# Mutating a nanobody against a Roseburia TetR-like protein

The target is a TetR-like C-terminal domain-containing protein from unclassified Roseburia.

Target sequence: MLIKITDDIMEEYRKRAEKLENDFFSYEAILLIFRYFKTYKKFILSVYKAGLAYIYLDLFDQELENHMGDMPYNDIHRYKVYFYSGALYNVFLKWLQNGMKEHPSAMASMVTEMLEQGAYPLA

Starting nanobody, numbered sequentially along its chain: QVQLVESGGGLVQAGGSLRLSCAASGSTSSIIVMGWYRQAPGKERELVAAILTGDGKTYYADSVKGRFTISRDNAKNTVYLQMNSLKPEDTAVYYCAALLEGSVSPYWGQGTQVTVSS

Here is the predicted structure of the unmutated complex.
Amino acid sequence: MLIKITDDIMEEYRKRAEKLENDFFSYEAILLIFRYFKTYKKFILSVYKAGLAYIYLDLFDQELENHMGDMPYNDIHRYKVYFYSGALYNVFLKWLQNGMKEHPSAMASMVTEMLEQGAYPLA
Amino acid sequence: QVQLVESGGGLVQAGGSLRLSCAASGSTSSIIVMGWYRQAPGKERELVAAILTGDGKTYYADSVKGRFTISRDNAKNTVYLQMNSLKPEDTAVYYCAALLEGSVSPYWGQGTQVTVSS
């Protein structure tokens, strides 16, 4: 049940993301994440409460790896990808848990500003 | 604790229709997904259709898309499976299932037999 429904949710997300033709960390791509996945708040939080949060994190990592293409896996800076995907997932979860008080566009703007400033706000 | 009561199974000719019902009782406010599984003789139990209680998103197995429709009456905690254009391959025991918040395994009904004759 959980896996089949999750796969269906992700397939529709991929179709919408493909139409954007944007970089995974662009403002438009991040906005899509907040707008699309918020509609599944109860289901996503239930998966988290069941101890299966890694299912969605692995899917975000996979999406990012698919967008990166021929990354130089001998470069330590390749781990920036997972740093940002993990942070984005955690921010999204906390936003859901806190009742989605901020508009998705405000969340996407905040995340995009942090990415443009680099890792300093996280250090 | 959740209890599930199924109804509406039976014998029908190919091309016909049936409507299954499943009423949930007990701790129903914790249900996040309701749905239908089926098990044909010699086959594994498969998810046929599901509906999320929060946003109403539906899932359908490829073998039933366009023929089966799942719906939910929120006030009655009841789900329905409208099965149209039935085929002999749809012959199975159909089980209602309800997944509670934070659980990995659903609660099961006792099952109802659907038999589609050629």
């Amino acid at each position: 049940m959980l896996i089949k429904i999750t796969d269906d949710i992700m397939e529709e997300y991929r179709k919408r993301a493909e139409k954007l033709e944007n970089d995974f960390f662009s403002y438009e791509a991040i906005l899509l994440i907040f707008r699309y996945f918020k509609t599944y708040k109860k289901f996503i939080l239930s998966v988290y409460k069941a101890g299966l949060a890694y299912i969605y994190l692995d899917l975000f990592d996979q999406e990012l790896e698919n967008h990166m293409g021929d990354m130089p896996y001998n470069d330590i800076h390749r781990y920036k990808v997972y740093f940002y995907s993990g942070a984005l997932y955690n921010v999204f979860l906390k936003w859901l848990q806190n009742g989605m008080k901020e508009h998705p566009s405000a969340m996407a703007s905040m995340v995009t500003e942090m990415l443009e400033q680099g890792a300093y706000p996280l250090a | 604790q959740v209890q599930l009561v199924e109804s509406g199974g039976g014998l029908v000719q190919a091309g016909g229709s049936l409507r299954l019902s499943c009423a949930a009782s007990g701790s129903t406010s914790s249900i996040i997904v309701m749905g239908w599984y089926r098990q044909a003789p010699g086959k594994e139990r498969e998810l046929v259709a599901a509906i999320l209680t929060g946003d109403g998103k539906t899932y359908y197995a490829d073998s039933v898309k366009g023929r089966f429709t799942i719906s939910r009456d929120n006030a009655k905690n009841t789900v329905y499976l409208q099965m149209n254009s039935l085929k002999p391959e749809d012959t199975a025991v159909y089980y209602c299932a309800a997944l509670l918040e934070g659980s990995v395994s659903p609660y099961w009904g006792q099952g109802t037999q659907v038999t589609v004759s050629s």

All structures and binding outcomes here are computed predictions, not laboratory measurements.

## Round 1: I32K+L52F+K57Y

In the I32K+L52F+K57Y variant, the binder's predicted hold on the target is about the same, though its pose differs. In CDR2, K57 had a salt bridge with target D8, whereas Y57 rests against target K42, F43 and S46. Binder F52 keeps the leucine's contact with target F43, leaves I5 and reaches L2, S46, V47 and A50. In CDR1, K32 meets target L52. The new contacts may simply offset the lost ones, and the starting nanobody remains the working design.

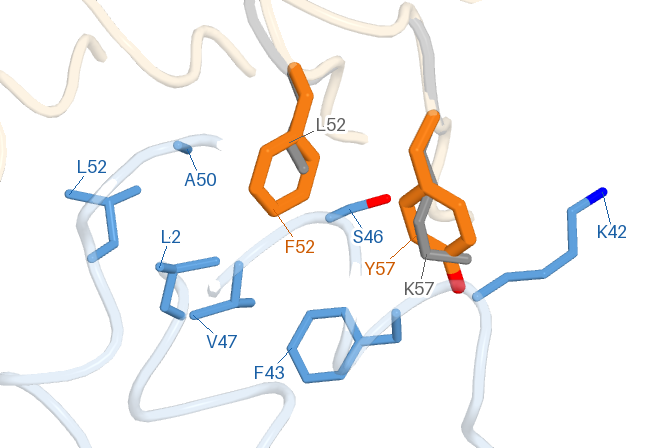
L52F and K57Y near target K42, F43 and S46, with the old binder laid onto the new pose; old side chains are gray, new ones orange and target residues blue. The close-ups each come from a single predicted structure, whose polar contacts are dashed; the discussion ignores those that don't recur across predictions.

## Round 2: T53V+G102R+V104I

Model output for T53V+G102R+V104I: greatly impaired binding to the target, with no reliable pose. In the working design, T53 grazes target K42, while in CDR3 the backbone of G102 hydrogen-bonds to target S46 and V104 lies against target L52. A side chain at 102 could disturb that close backbone approach, but any of the three mutations may be responsible. None is kept.

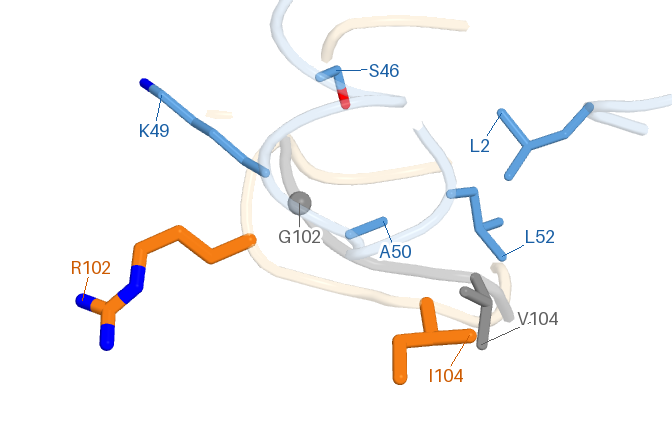
V104I and G102R near target S46, K49 and L52, with the variant laid onto the earlier pose.

## Round 3: L52Q+T53Y

Introducing L52Q+T53Y into the binder lowers its predicted affinity for the target and changes the pose. Binder L52 sat against the hydrophobic target residues I5 and F43. The polar Q52 instead meets target Y73, and Y53 finds no lasting partner. Losing a nonpolar anchor may be what lets the binder move. Both mutations are dropped.

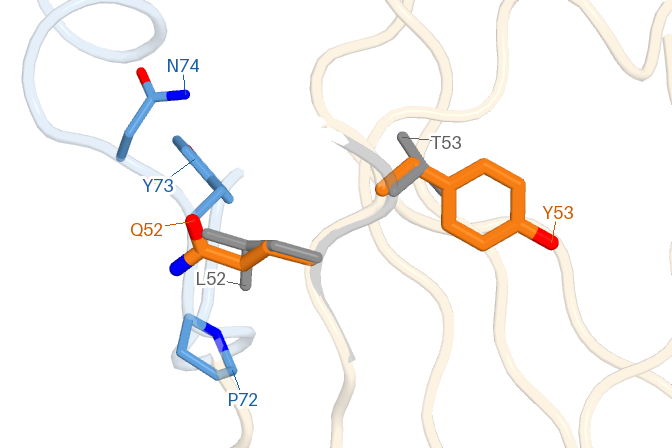
L52Q and T53Y near target P72, Y73 and N74, with the old binder laid onto the new pose.

## Round 4: G54I+Y59I

The G54I+Y59I variant has a weaker predicted hold on the target. In CDR2, G54 brushed target K42, and I54 only brushes T39, so its added bulk buys little. I59 trades the tyrosine's contact with target K4 for I5 while keeping D8, and binder L52 loses target F43. That loss may contribute, and the working design stands.

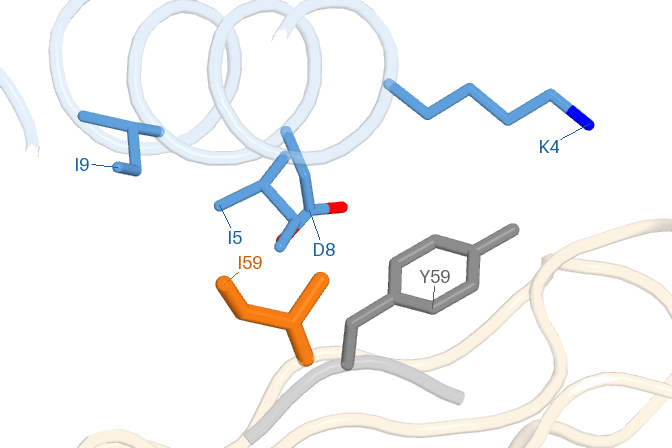
Y59I beside target K4, I5, D8 and I9.

## Round 5: L99F+S103T

For L99F+S103T, the model indicates severely impaired binding and cannot place the binder with confidence. L99 in CDR3 normally nestles against target M1 and L2, while S103 just skims target L2 and A50. A rigid ring may fit poorly where leucine sat, although the branched threonine could also upset the loop. Neither is carried forward.

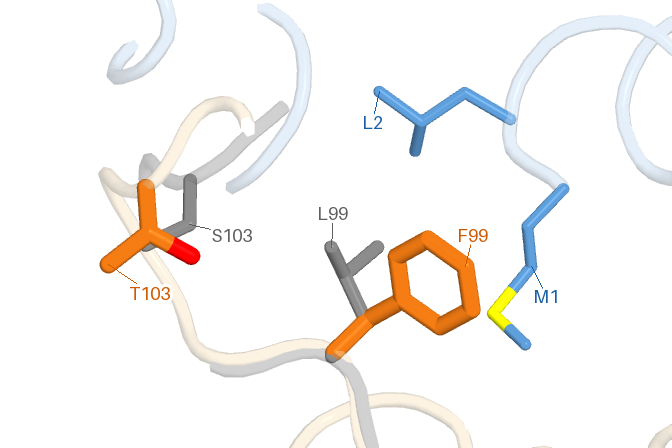
L99F and S103T near target M1 and L2, with the variant laid onto the earlier pose.

## Round 6: A50F+E101S

Introducing A50F+E101S sharply lowers predicted affinity, leaving no trustworthy pose. Binder A50 in CDR2 lies just within reach of target I5, where phenylalanine may be too large. E101S in CDR3 removes the negative charge that paired with target K49. Either crowding or the missing salt bridge could explain the result, and the pair is discarded.

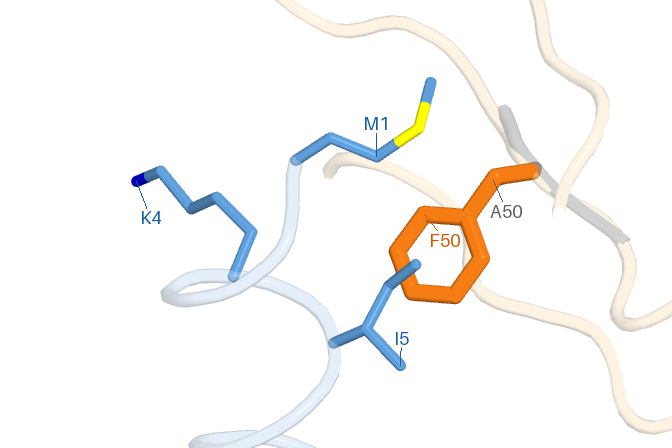
A50F near target M1, K4 and I5, with the variant laid onto the earlier pose.

## Round 7: G54E+E101D

In the G54E+E101D variant, the binder's computed hold on the target is stronger. Where glycine hardly met target K42, E54 lies against it and hydrogen-bonds to its backbone. The shorter D101 preserves the salt bridge with target K49 and now packs against that lysine too. Binder I32 also settles onto target F43. Both acids plausibly suit their lysine neighbours, though their contributions cannot be separated. This variant becomes the working design.

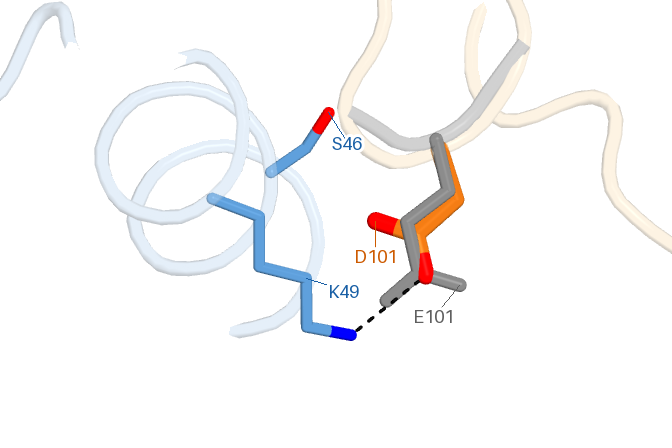
E101D beside target S46 and K49.

## Round 8: A50V

Model output for A50V: impaired binding to the target. Binder A50 now sits against target I5, and valine adds contact with M1. However, framework residue L47 loses target M1, and binder L52 loses target F43. Two extra methyl groups appear enough to displace the neighbours, so a residue can gain contact while the interface suffers. Alanine stays.

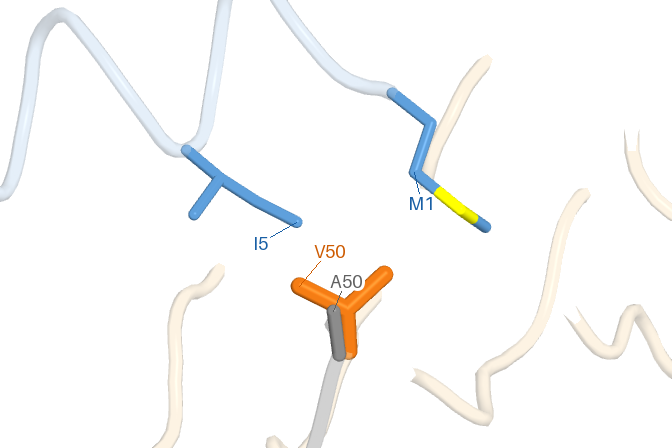
A50V beside target M1 and I5.

## Round 9: G35Y

Introducing G35Y greatly lowers the binder's predicted affinity, and no dependable pose emerges. G35 in CDR1 lies at the edge of target M1, which binder V33, Y37 and L99 help enclose. A tyrosine probably fills space that the methionine needs, or disturbs the nanobody's own packing. Glycine is retained.

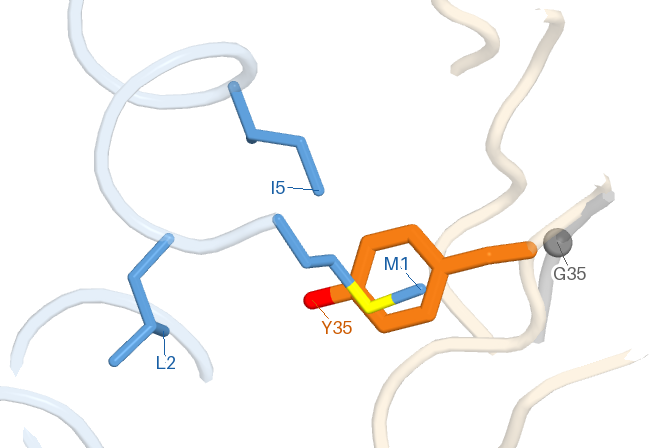
G35Y near target M1, L2 and I5, with the variant laid onto the earlier pose.

## Round 10: Y59F

With Y59F, the binder's predicted hold is essentially unchanged. In the working design, Y59 rests on target D8. Without the hydroxyl, the ring also reaches the nonpolar target residues I5 and I9, but binder L52 slips off target F43. Gain and loss may cancel, and the mutation is not adopted in this round.

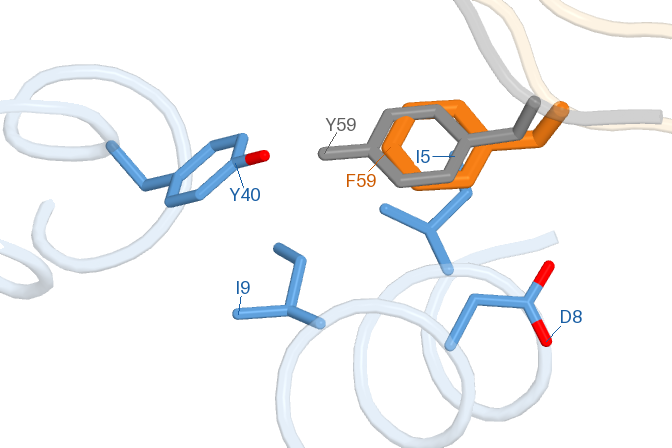
Y59F beside target I5, D8, I9 and Y40.

## Round 11: S103Y

Model output for S103Y: practically unaltered binding to the target. Serine and tyrosine both make only glancing contact with target L2, S46 and A50. This CDR3 position seems to have room for a ring without offering it a surface to grip. The working design is unchanged.

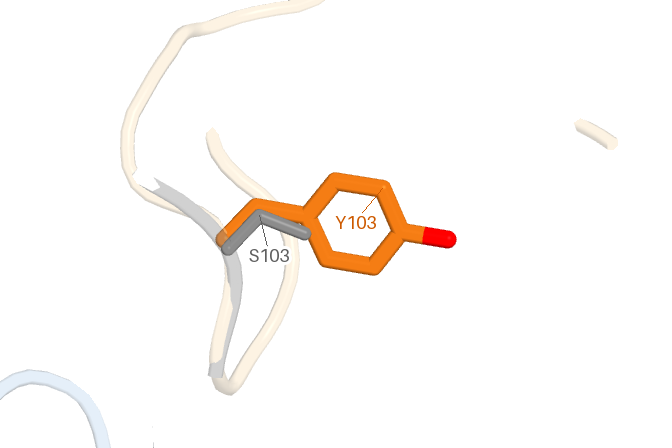
S103Y, with no target residue close enough to be drawn.

## Round 12: G35E

Introducing G35E causes a large drop in predicted affinity, with no credible pose. Glutamate would put both bulk and charge where glycine skirts the hydrophobic target M1. Since uncharged tyrosine fares just as badly, lack of space is the simpler explanation. G35 stays.

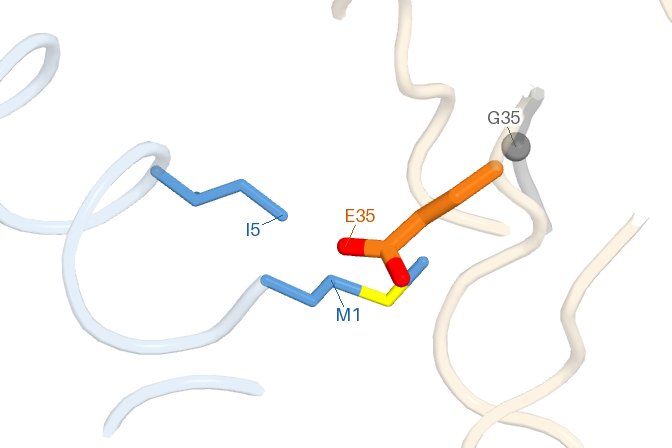
G35E near target M1 and I5, with the variant laid onto the earlier pose.

## Round 13: G102S+P106L

In the G102S+P106L variant, the predicted hold is far weaker and the pose uncertain. G102 supplies the backbone hydrogen bond to target S46, while P106 has no persistent target contact. Glycine permits unusual backbone angles and proline restricts them, so either mutation could reshape CDR3. As in round 2, the effect of replacing G102 is not isolated. Both mutations are set aside.

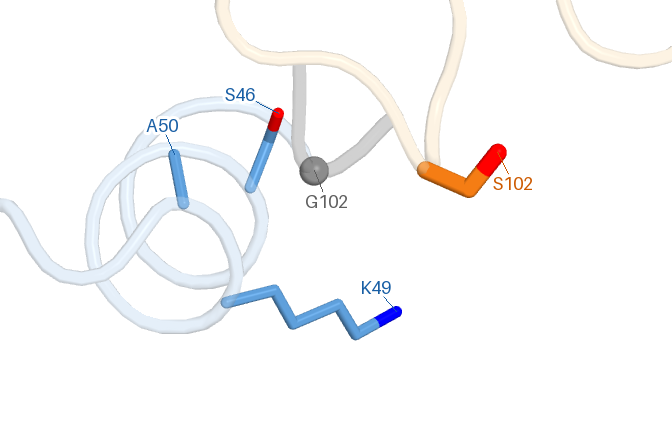
G102S near target S46, K49 and A50, with the variant laid onto the earlier pose.

## Round 14: Y59F+L100N+S103Y

The model predicts improved binding for Y59F+L100N+S103Y. F59 again extends from target D8 to I5 and I9, while binder L52 loses target I5. In CDR3, N100 only grazes target S46, as leucine did, and Y103 remains peripheral. Y59F and S103Y each made little difference alone, which points to L100N or to the combination, but the contacts do not explain the gain. All three enter the working design.

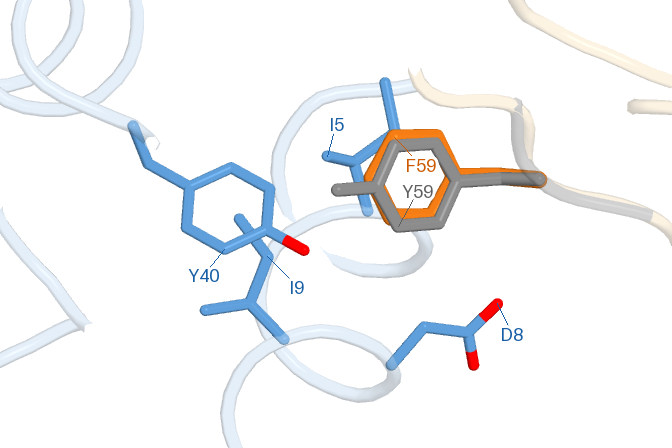
Y59F beside target I5, D8, I9 and Y40.

## Round 15: L52M+F59Y

Introducing L52M+F59Y lowers the binder's predicted affinity. Binder L52 rests on target Y40, and the longer methionine adds I9 and F43. The restored Y59, however, leaves target I5 and I9 and sits on K4 and D8. Binder I32 also loses target S46, and K57 loses a hydrogen bond to target T39. These losses may outweigh the methionine's reach, so L52 and F59 remain.

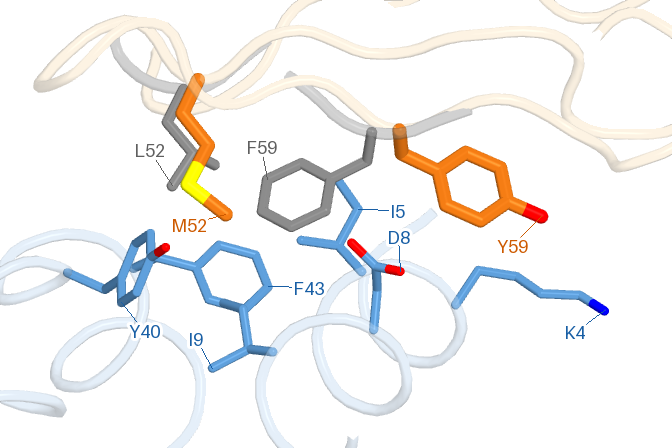
F59Y and L52M among target K4, I5, D8, I9, Y40 and F43.

## Round 16: D55N

In the D55N variant, the binder's predicted hold on the target is stronger. D55 in CDR2 scarcely reached target T39, whereas N55 hydrogen-bonds to its backbone. Asparagine can donate a hydrogen bond to a carbonyl, which charged aspartate cannot, and this likely helps seat the loop. Binder K57 gives up its own bond to T39, but binder L52 regains target I5, and E54 gains contact with target Y40 and a hydrogen bond to the K41 backbone. D55N joins the working design.

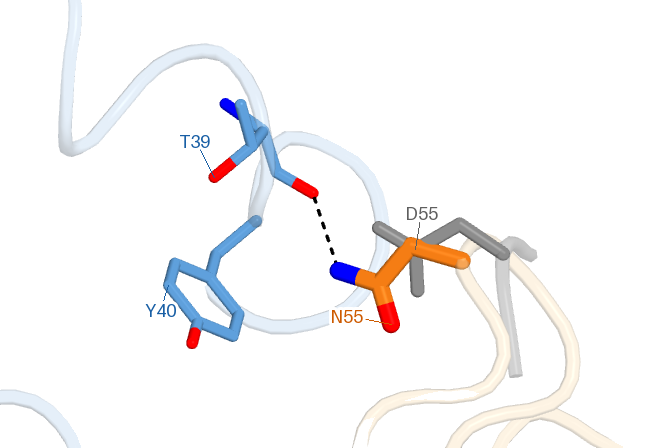
D55N beside target T39 and Y40.

## Round 17: L52F+L99W

Model output for L52F+L99W: greatly impaired binding to the target. Binder F52 retains target I5, Y40 and F43 and adds I9. W99 keeps target M1 but trades L2 for I5. Meanwhile, binder V33 loses target M1 and I5, and I32 loses S46. The two larger rings may wedge CDR1 away from the target, and both mutations are rejected.

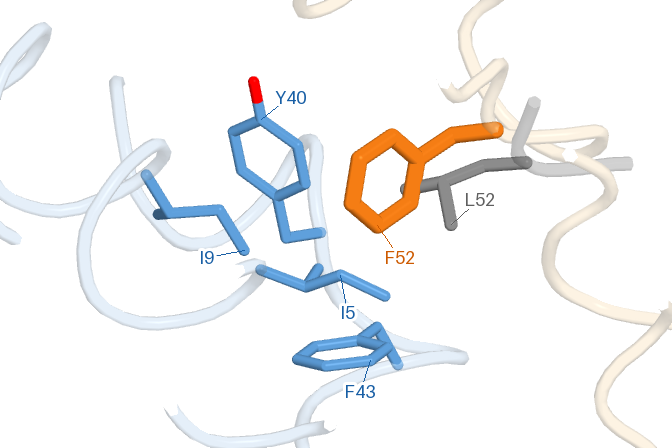
L52F among target I5, I9, Y40 and F43.

## What this target wants from a binder

The best design is the one from round 16, carrying G54E+D55N+Y59F+L100N+S103Y+E101D. It is predicted to bind far better than the starting nanobody, with a confidently modelled interface.

Final sequence: QVQLVESGGGLVQAGGSLRLSCAASGSTSSIIVMGWYRQAPGKERELVAAILTENGKTFYADSVKGRFTISRDNAKNTVYLQMNSLKPEDTAVYYCAALNDGYVSPYWGQGTQVTVSS

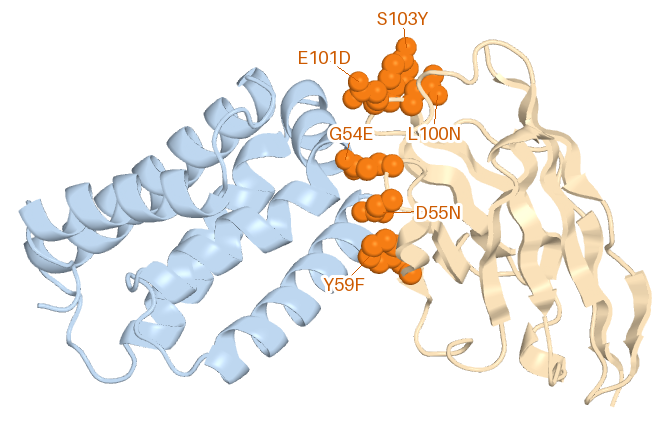
The final complex, with the target pale blue, the binder pale orange and side chains that differ from the start as orange spheres.

The predictions favor a close hydrophobic fit around target M1 and the helical residues L2, I5, I9, Y40 and F43. Binder V33, Y37, L47 and L99 surround M1, with Y37 hydrogen-bonding to its backbone, while I32, L52 and F59 cover the adjoining surface. Extra bulk is disfavored here: position 35 does best as glycine and 50 as alanine. Aromatics at 99 and replacements for binder L52 bring no predicted gain, though they are tested only in combinations.

Around that core, the predictions favor well-placed polar groups. Binder E54 hydrogen-bonds to the backbone of target K41, K42 and F43, and a neutral amide at 55 bonds to the backbone of T39. Binder D101 pairs with target K49 and, along with the G102 backbone, hydrogen-bonds to target S46. Keeping the acid at 101 and the glycine at 102 looks prudent, while 103 tolerates a large side chain. Above all, the predictions disfavor enlarging a residue when its new contacts come at the cost of its neighbours' grip.